# Nanobody swaps against a nuclear transport factor 2-like protein

The target, nuclear transport factor 2-like from Protostomia: MAYNPQFSDIGSQFVQAYYQAYEAAANPEDRAVKLAGFYHDTCFFTFEDFAAQGKEAILNKIKSLPITKIAHNVTKCDCQPMADGGVIVMIIGQLKTDDDPPMPYAHTFILKADSNSFFIAHEFFRLCVHNF

The starting nanobody binder, numbered sequentially along its chain: QVQLQESGGGLVQAGGSLRLSCAKSGREDGPIKMGWFRQAPGKEREFVAAIIWPFNTTNYADSVKGRFTILRDKGMNTAYLQMNSLEPEDTAVYYCAALVLLEVNSEIEVFWGQGTQVTVSS

Predicted structure:
Amino acid sequence: MAYNPQFSDIGSQFVQAYYQAYEAAANPEDRAVKLAGFYHDTCFFTFEDFAAQGKEAILNKIKSLPITKIAHNVTKCDCQPMADGGVIVMIIGQLKTDDDPPMPYAHTFILKADSNSFFIAHEFFRLCVHNF
Amino acid sequence: QVQLQESGGGLVQAGGSLRLSCAKSGREDGPIKMGWFRQAPGKEREFVAAIIWPFNTTNYADSVKGRFTILRDKGMNTAYLQMNSLEPEDTAVYYCAALVLLEVNSEIEVFWGQGTQVTVSS
Repeated sequence: MAYNPQFSDIGSQFVQAYYQAYEAAANPEDRAVKLAGFYHDTCFFTFEDFAAQGKEAILNKIKSLPITKIAHNVTKCDCQPMADGGVIVMIIGQLKTDDDPPMPYAHTFILKADSNSFFIAHEFFRLCVHNF
Repeated sequence: QVQLQESGGGLVQAGGSLRLSCAKSGREDGPIKMGWFRQAPGKEREFVAAIIWPFNTTNYADSVKGRFTILRDKGMNTAYLQMNSLEPEDTAVYYCAALVLLEVNSEIEVFWGQGTQVTVSS
């Protein structure tokens, strides 16, 4: 096993591609289609209080989200290499959905290599809302 | 100033249903999250349900899962709590809460309603 020296470029380029695909979708159904290639059947996904494993369950959750327009304003994108050549990515930023107020969020990916590309092995997404 | 107005409370027999409303008014800043809490006599206020504006993500207390549903109006500053299969243990004052990101200072503040009584008999 070896650390990938390109971890920072891989992580930041992955986030750009992922958010571009997420934001380019015309509707929730199209979003699931555009994101399908990022996920593997072994992926673990936490989205707020929803948790699942497997590509189909994850894409069904994404499809269920009632949003059309979304923009991610990334504040920080931190990447770290993993011993198996994977990449840890941690993001904080603000997102704007439809006519909703902007929301701070945190987003984490664990990326693993598959042939000549990377896929999401683990993902966490959480709106950074306190108080209750 | 942000104000929350609850409505829909009242007296109902066990097994019955009620729908609570919470309307936010005052500032143009939309809510980012709205929720319901309840407080029975002699008990602490407890979480019941919440809905987050992005994604309409919902959370429920275990004691109400499957019986209560939280909803919101698209484009409106209103949340609803549909309460089905009511039990005497659901008797409480129900409080609405809203989290608002205030544009003027970029702070998230919580606002509370005055509460509405729900009484489930026999």

All structures and binding effects described here are inferred by computation, and none has been measured.

## E107->L

Problem: The binder's E107, in CDR3, makes no lasting contact with the target. What does replacing its charge with a hydrophobic leucine do?

Solution: The modelled interaction is essentially unchanged. Leucine finds no steady partner either, which probably explains the indifference. The starting nanobody remains the best design so far.

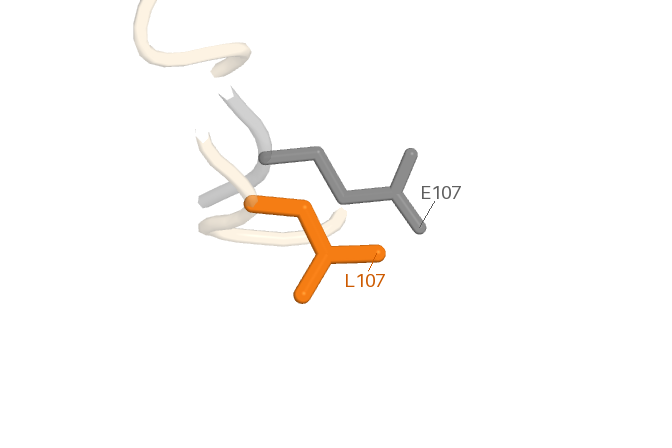
E107->L, with the old side chain gray and the new one orange; target residues, blue in these close-ups, are too distant to appear. These views use one predicted model apiece and draw its polar contacts as dashes; the text counts only contacts that most of the models share.

## F55->M

Problem: F55, in the binder's CDR2, nestles among the target's F47, L65, I67, L95, F125 and L127. How does flexible, nonpolar methionine fare there?

Solution: The calculation disfavors it, and F55 stays. No reliable binding pose emerges, so the new contacts are unknown. A slender chain probably fills this hydrophobic pocket less well than a flat ring.

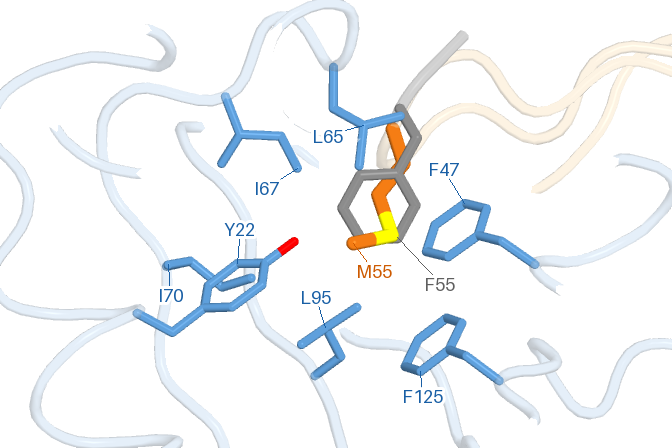
F55->M with target residues including F47, L65, I67, L95 and F125.

## G30->S

Problem: The binder's G30, in CDR1, only grazes the target's P101. What follows from giving it serine's small side chain?

Solution: The calculation has no real preference, so glycine is retained. Serine does rest against the target's P101, but this small contact apparently adds little.

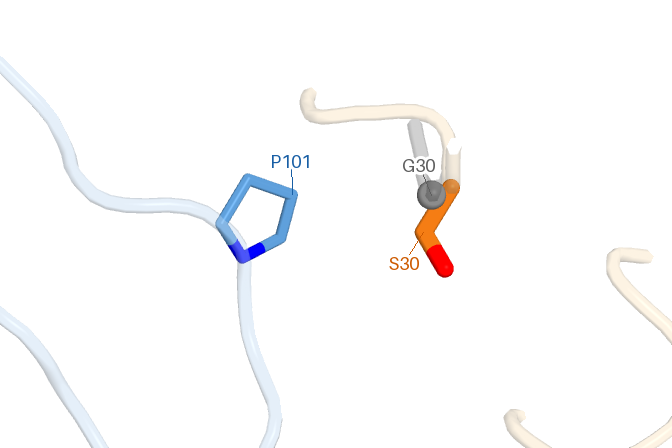
G30->S beside the target's P101.

## F55->Q

Problem: The binder's F55 is surrounded by the target's aromatic and aliphatic side chains, including F47, I67 and F125. What happens with polar glutamine in its place?

Solution: The modelled interaction gets much weaker, and the swap is dropped. Again the binder cannot be placed with confidence. Glutamine gives up the ring, as methionine does, and would also bury an amide among nonpolar groups, which may explain the larger penalty.

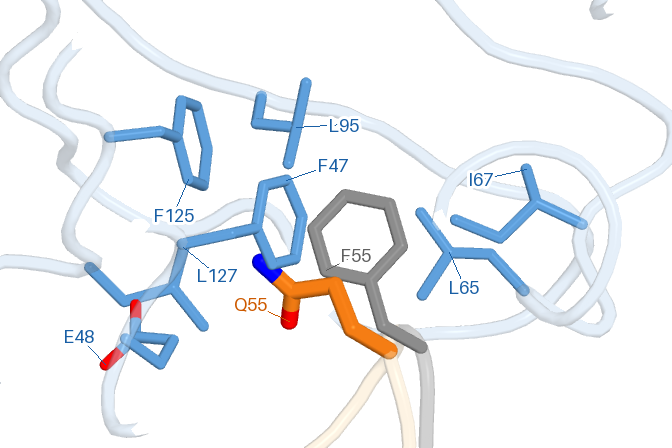
F55->Q with the target's F47, E48, L65, I67, L95, F125 and L127.

## I52->L

Problem: I52, in the binder's CDR2, leans on the target's L127. Does it matter if the side chain branches one carbon farther out, as in leucine?

Solution: It does: the modelled interaction gets stronger. Leucine keeps the contact with the target's L127 and also reaches M103 and V129. With size and hydrophobicity alike, a better-fitting shape is the likely reason. This becomes the best design so far.

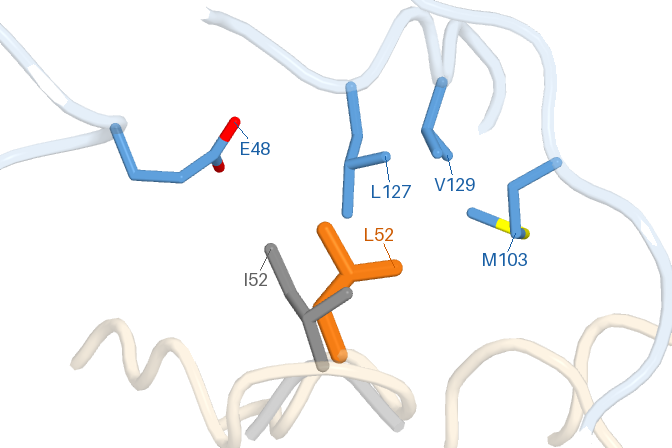
I52->L with the target's E48, M103, L127 and V129.

## E107->L with L52 in place

Problem: In the best design so far, the binder's E107 still has no steady partner on the target. How does leucine do in this background?

Solution: Once more the modelled interaction hardly moves, and E107 is kept. Neither side chain engages the target consistently, suggesting that this position lies outside the working interface.

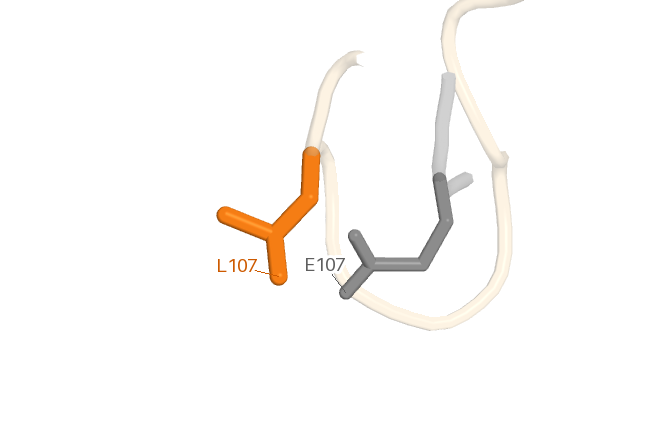
E107->L in the L52 background, with no target residue near enough to show.

## P31->I

Problem: The binder's P31, in CDR1, just brushes the target's P101. What comes of exchanging its rigid ring for isoleucine?

Solution: The calculation strongly favors the swap, and it joins L52 in the best design so far. Isoleucine itself still only brushes that proline, so its own contacts do not explain the gain.

Elsewhere, the binder's K74 gains a salt bridge to the target's D100, and the binder's L101 meets the target's P101. The binder's F55 and T57 lose their packing against the target's L65 and E48, respectively. Removing proline's backbone constraint may let the loop, and the nanobody with it, settle differently.

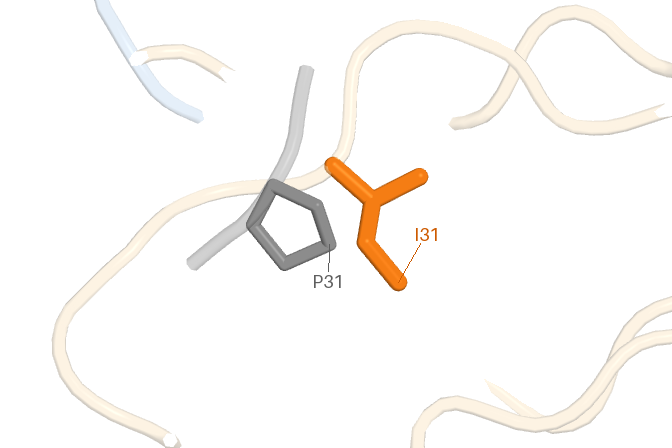
P31->I, with no target residue within drawing distance.

## L101->W

Problem: The binder's L101, in CDR3, lies against the target's P101 and P102. What is the effect of a much larger tryptophan?

Solution: A stronger modelled interaction results, and W101 is carried forward with I31 and L52. Tryptophan touches the same prolines. Aromatic faces stack well on proline rings, so it probably makes fuller use of the same surface.

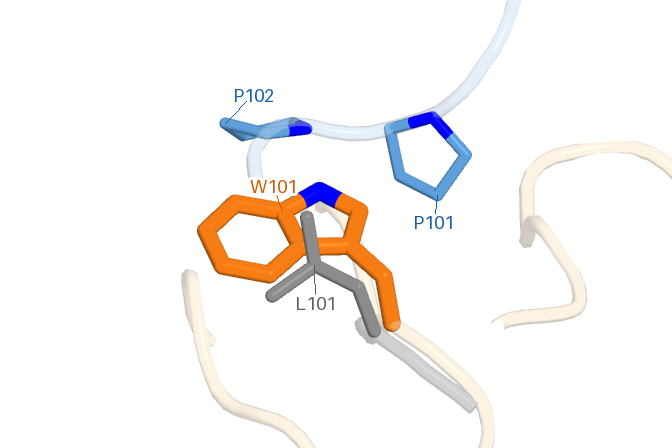
L101->W at the target's P101 and P102.

## L52->M

Problem: In the best design so far, the binder's L52 now sits against the target's E48 and L127. How does unbranched methionine compare?

Solution: The modelled interaction gets weaker, so leucine stays. Methionine touches the same residues, leaving the loss unexplained by contacts alone. Since leucine also outperforms isoleucine, this spot may select for a particular shape as well as hydrophobicity.

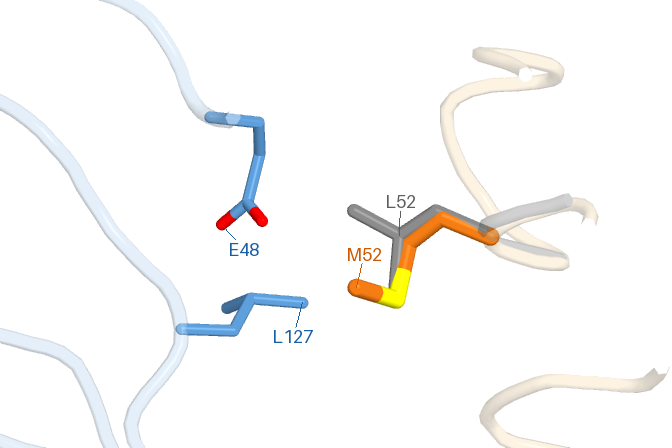
L52->M with the target's E48 and L127.

## T57->V

Problem: T57, in the binder's CDR2, makes only glancing contact with the target's K61 and L65. What if valine replaces its hydroxyl with a methyl group?

Solution: The swap is neither favored nor disfavored by the calculation, and T57 remains. Valine skims the target's F47, E48, K61 and L65, while the binder's F55 trades the target's L95 for T97. Such light touches probably gain little from extra hydrophobicity.

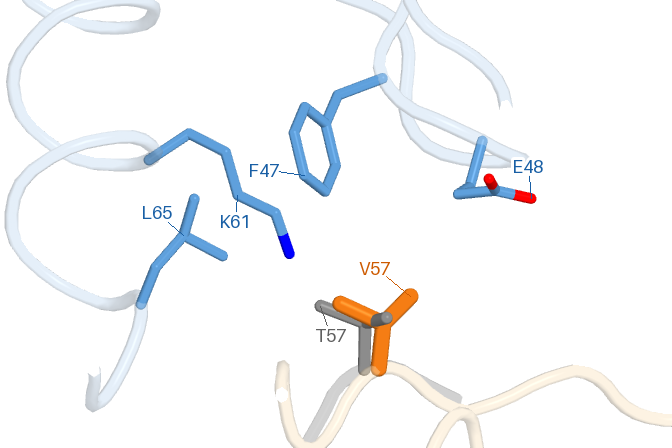
T57->V near the target's F47, E48, K61 and L65.

## K33->V

Problem: The binder's K33, in CDR1, lies along the target's last residue, F132, and hydrogen-bonds to its backbone. What does short, nonpolar valine do here?

Solution: It makes the modelled interaction far weaker and is discarded. Valine touches the target's V129 and F132 but cannot form the side-chain hydrogen bond, and the binder's L99 and V110 lose contact with the target's N131. Lysine likely pins the target's tail in place.

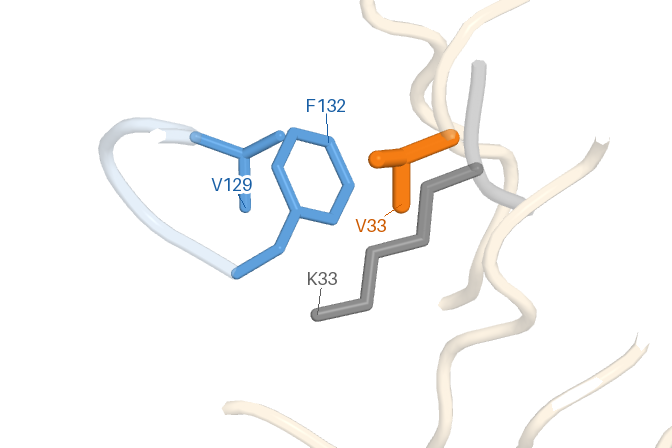
K33->V with the target's V129 and F132.

## K33->F

Problem: The binder's K33 offers the target's F132 both packing and a hydrogen bond. What happens when phenylalanine offers an aromatic ring instead?

Solution: The calculation heavily disfavors this design, and K33 is retained. It yields no trustworthy pose from which to read contacts. Small and large hydrophobic replacements both fare badly, pointing to lysine's long reach and charged, hydrogen-bonding tip as the features that matter.

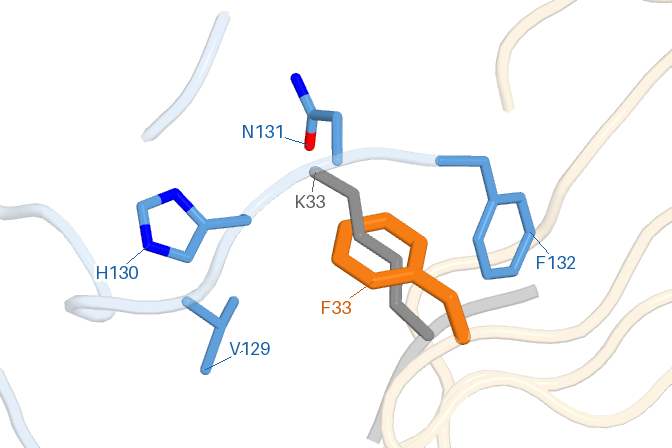
K33->F with the target's V129, H130, N131 and F132.

## A98->Y

Problem: A98, near the base of the binder's CDR3, is only marginally in touch with the target's F132. How does the design respond to tyrosine?

Solution: With tyrosine the modelled interaction weakens, so alanine stays. The new ring makes no steady contact with the target. Its bulk may instead disturb the neighboring binder residues that hold the target's F132.

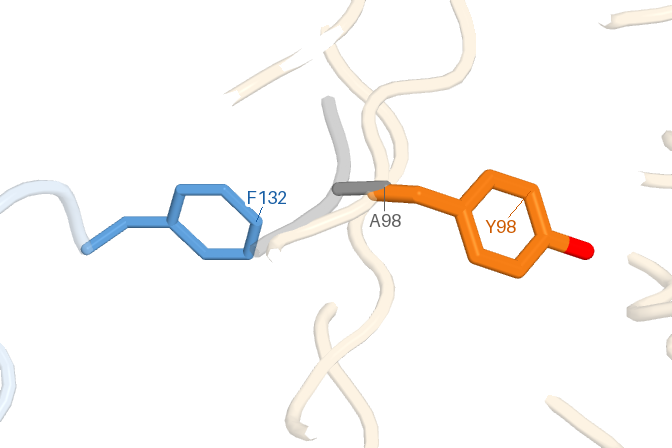
A98->Y near the target's F132.

## L99->A

Problem: The binder's L99, in CDR3, spans the target's V129, N131 and F132. What does trimming it to alanine do?

Solution: The trim is disfavored by the calculation and is not kept. Alanine reaches only the target's F132, and although the binder's V110 also picks up that residue, it apparently cannot compensate. Leucine's length seems necessary to cover the target's tail.

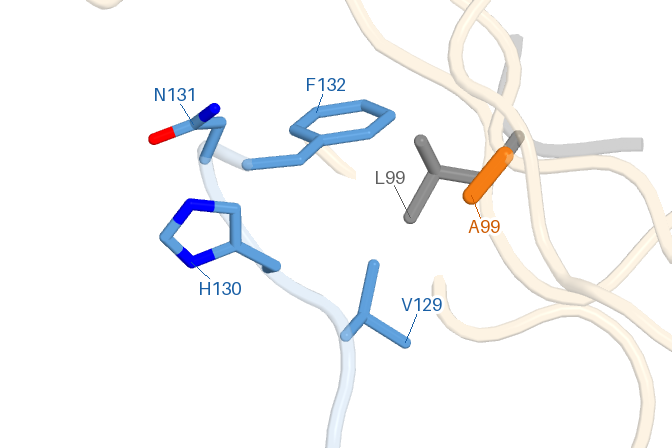
L99->A with the target's V129, H130, N131 and F132.

## T57->D

Problem: The binder's T57 lightly touches the target's L65 and positively charged K61. What difference does a negatively charged aspartate make?

Solution: The modelled interaction stays about level, and threonine is kept. Aspartate does form a salt bridge with the target's K61. At the edge of an interface, however, water competes for both charges, so the pair may bring little net benefit.

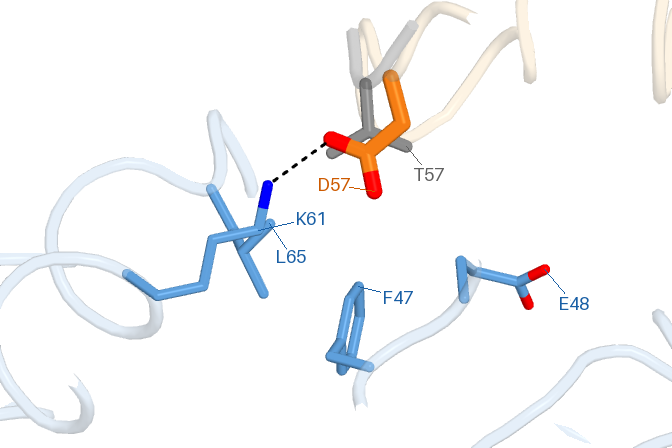
T57->D near the target's F47, E48, K61 and L65.

## A98->F

Problem: The binder's small A98 scarcely reaches the target's F132. How does phenylalanine, a ring without tyrosine's hydroxyl, perform?

Solution: Here too the calculation disfavors the swap, leaving A98 in place. Phenylalanine has no lasting contact with the target. Because both rings lose ground, their shared bulk is a likelier cause than tyrosine's hydroxyl.

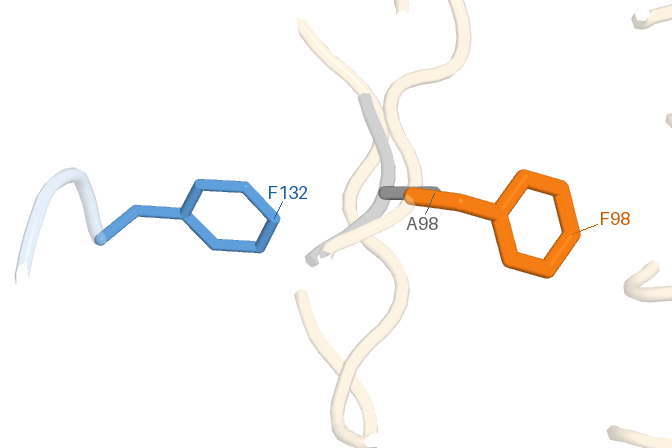
A98->F near the target's F132.

## P54->A

Problem: The binder's P54, next to F55 in CDR2, rests on the target's D100 and M103. What is the result of a smaller, less constrained alanine?

Solution: The modelled interaction strengthens, and the swap is adopted. Alanine keeps both partners, while the binder's L52 loses contact with the target's L127, so the contacts do not account for the improvement. A freer backbone may help CDR2 seat itself.

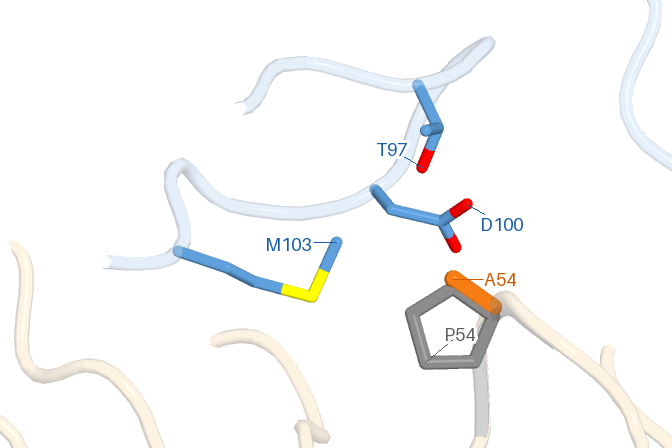
P54->A with the target's T97, D100 and M103.

## P31->I/I52->L/P54->A/L101->W

The best design overall combines these swaps. Its modelled interaction is much stronger than the starting nanobody's, and its interface is predicted with confidence.

Its sequence: QVQLQESGGGLVQAGGSLRLSCAKSGREDGIIKMGWFRQAPGKEREFVAAILWAFNTTNYADSVKGRFTILRDKGMNTAYLQMNSLEPEDTAVYYCAALVWLEVNSEIEVFWGQGTQVTVSS

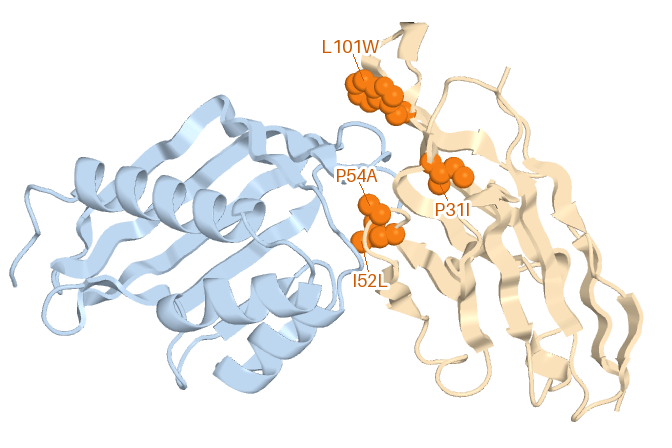
The whole final complex, with the target pale blue, the binder pale orange and the side chains that differ from the start as orange spheres.

## What this target wants from a binder

The predictions favor two main anchors. One is an aromatic ring at binder position 55, in the pocket formed by the target's F47, I67, L95, F125 and L127. The other is a cradle for the target's tail: the binder's K33 hydrogen-bonds to the backbone of F132, while its L99 covers V129 through F132. The binder's F37, A50 and A97 also surround the target's F132, though they are untested.

Around these anchors, the calculation prefers a broad aromatic at binder position 101 against the target's P101 and P102, and leucine over isoleucine or methionine at binder position 52. It also prefers isoleucine at 31 and alanine at 54 to the original prolines, possibly for backbone reasons. In the final model, the binder's K74 pairs with the target's acidic D99 and D100, and its N59 hydrogen-bonds to the target's D49, although no swap tests either position.

On the binder, the predictions argue against giving up the ring at 55, making 33 hydrophobic, shortening 99 or putting a bulky aromatic at 98. The swaps tried at 30, 57 and 107 make little computed difference, even when they add a contact or a salt bridge.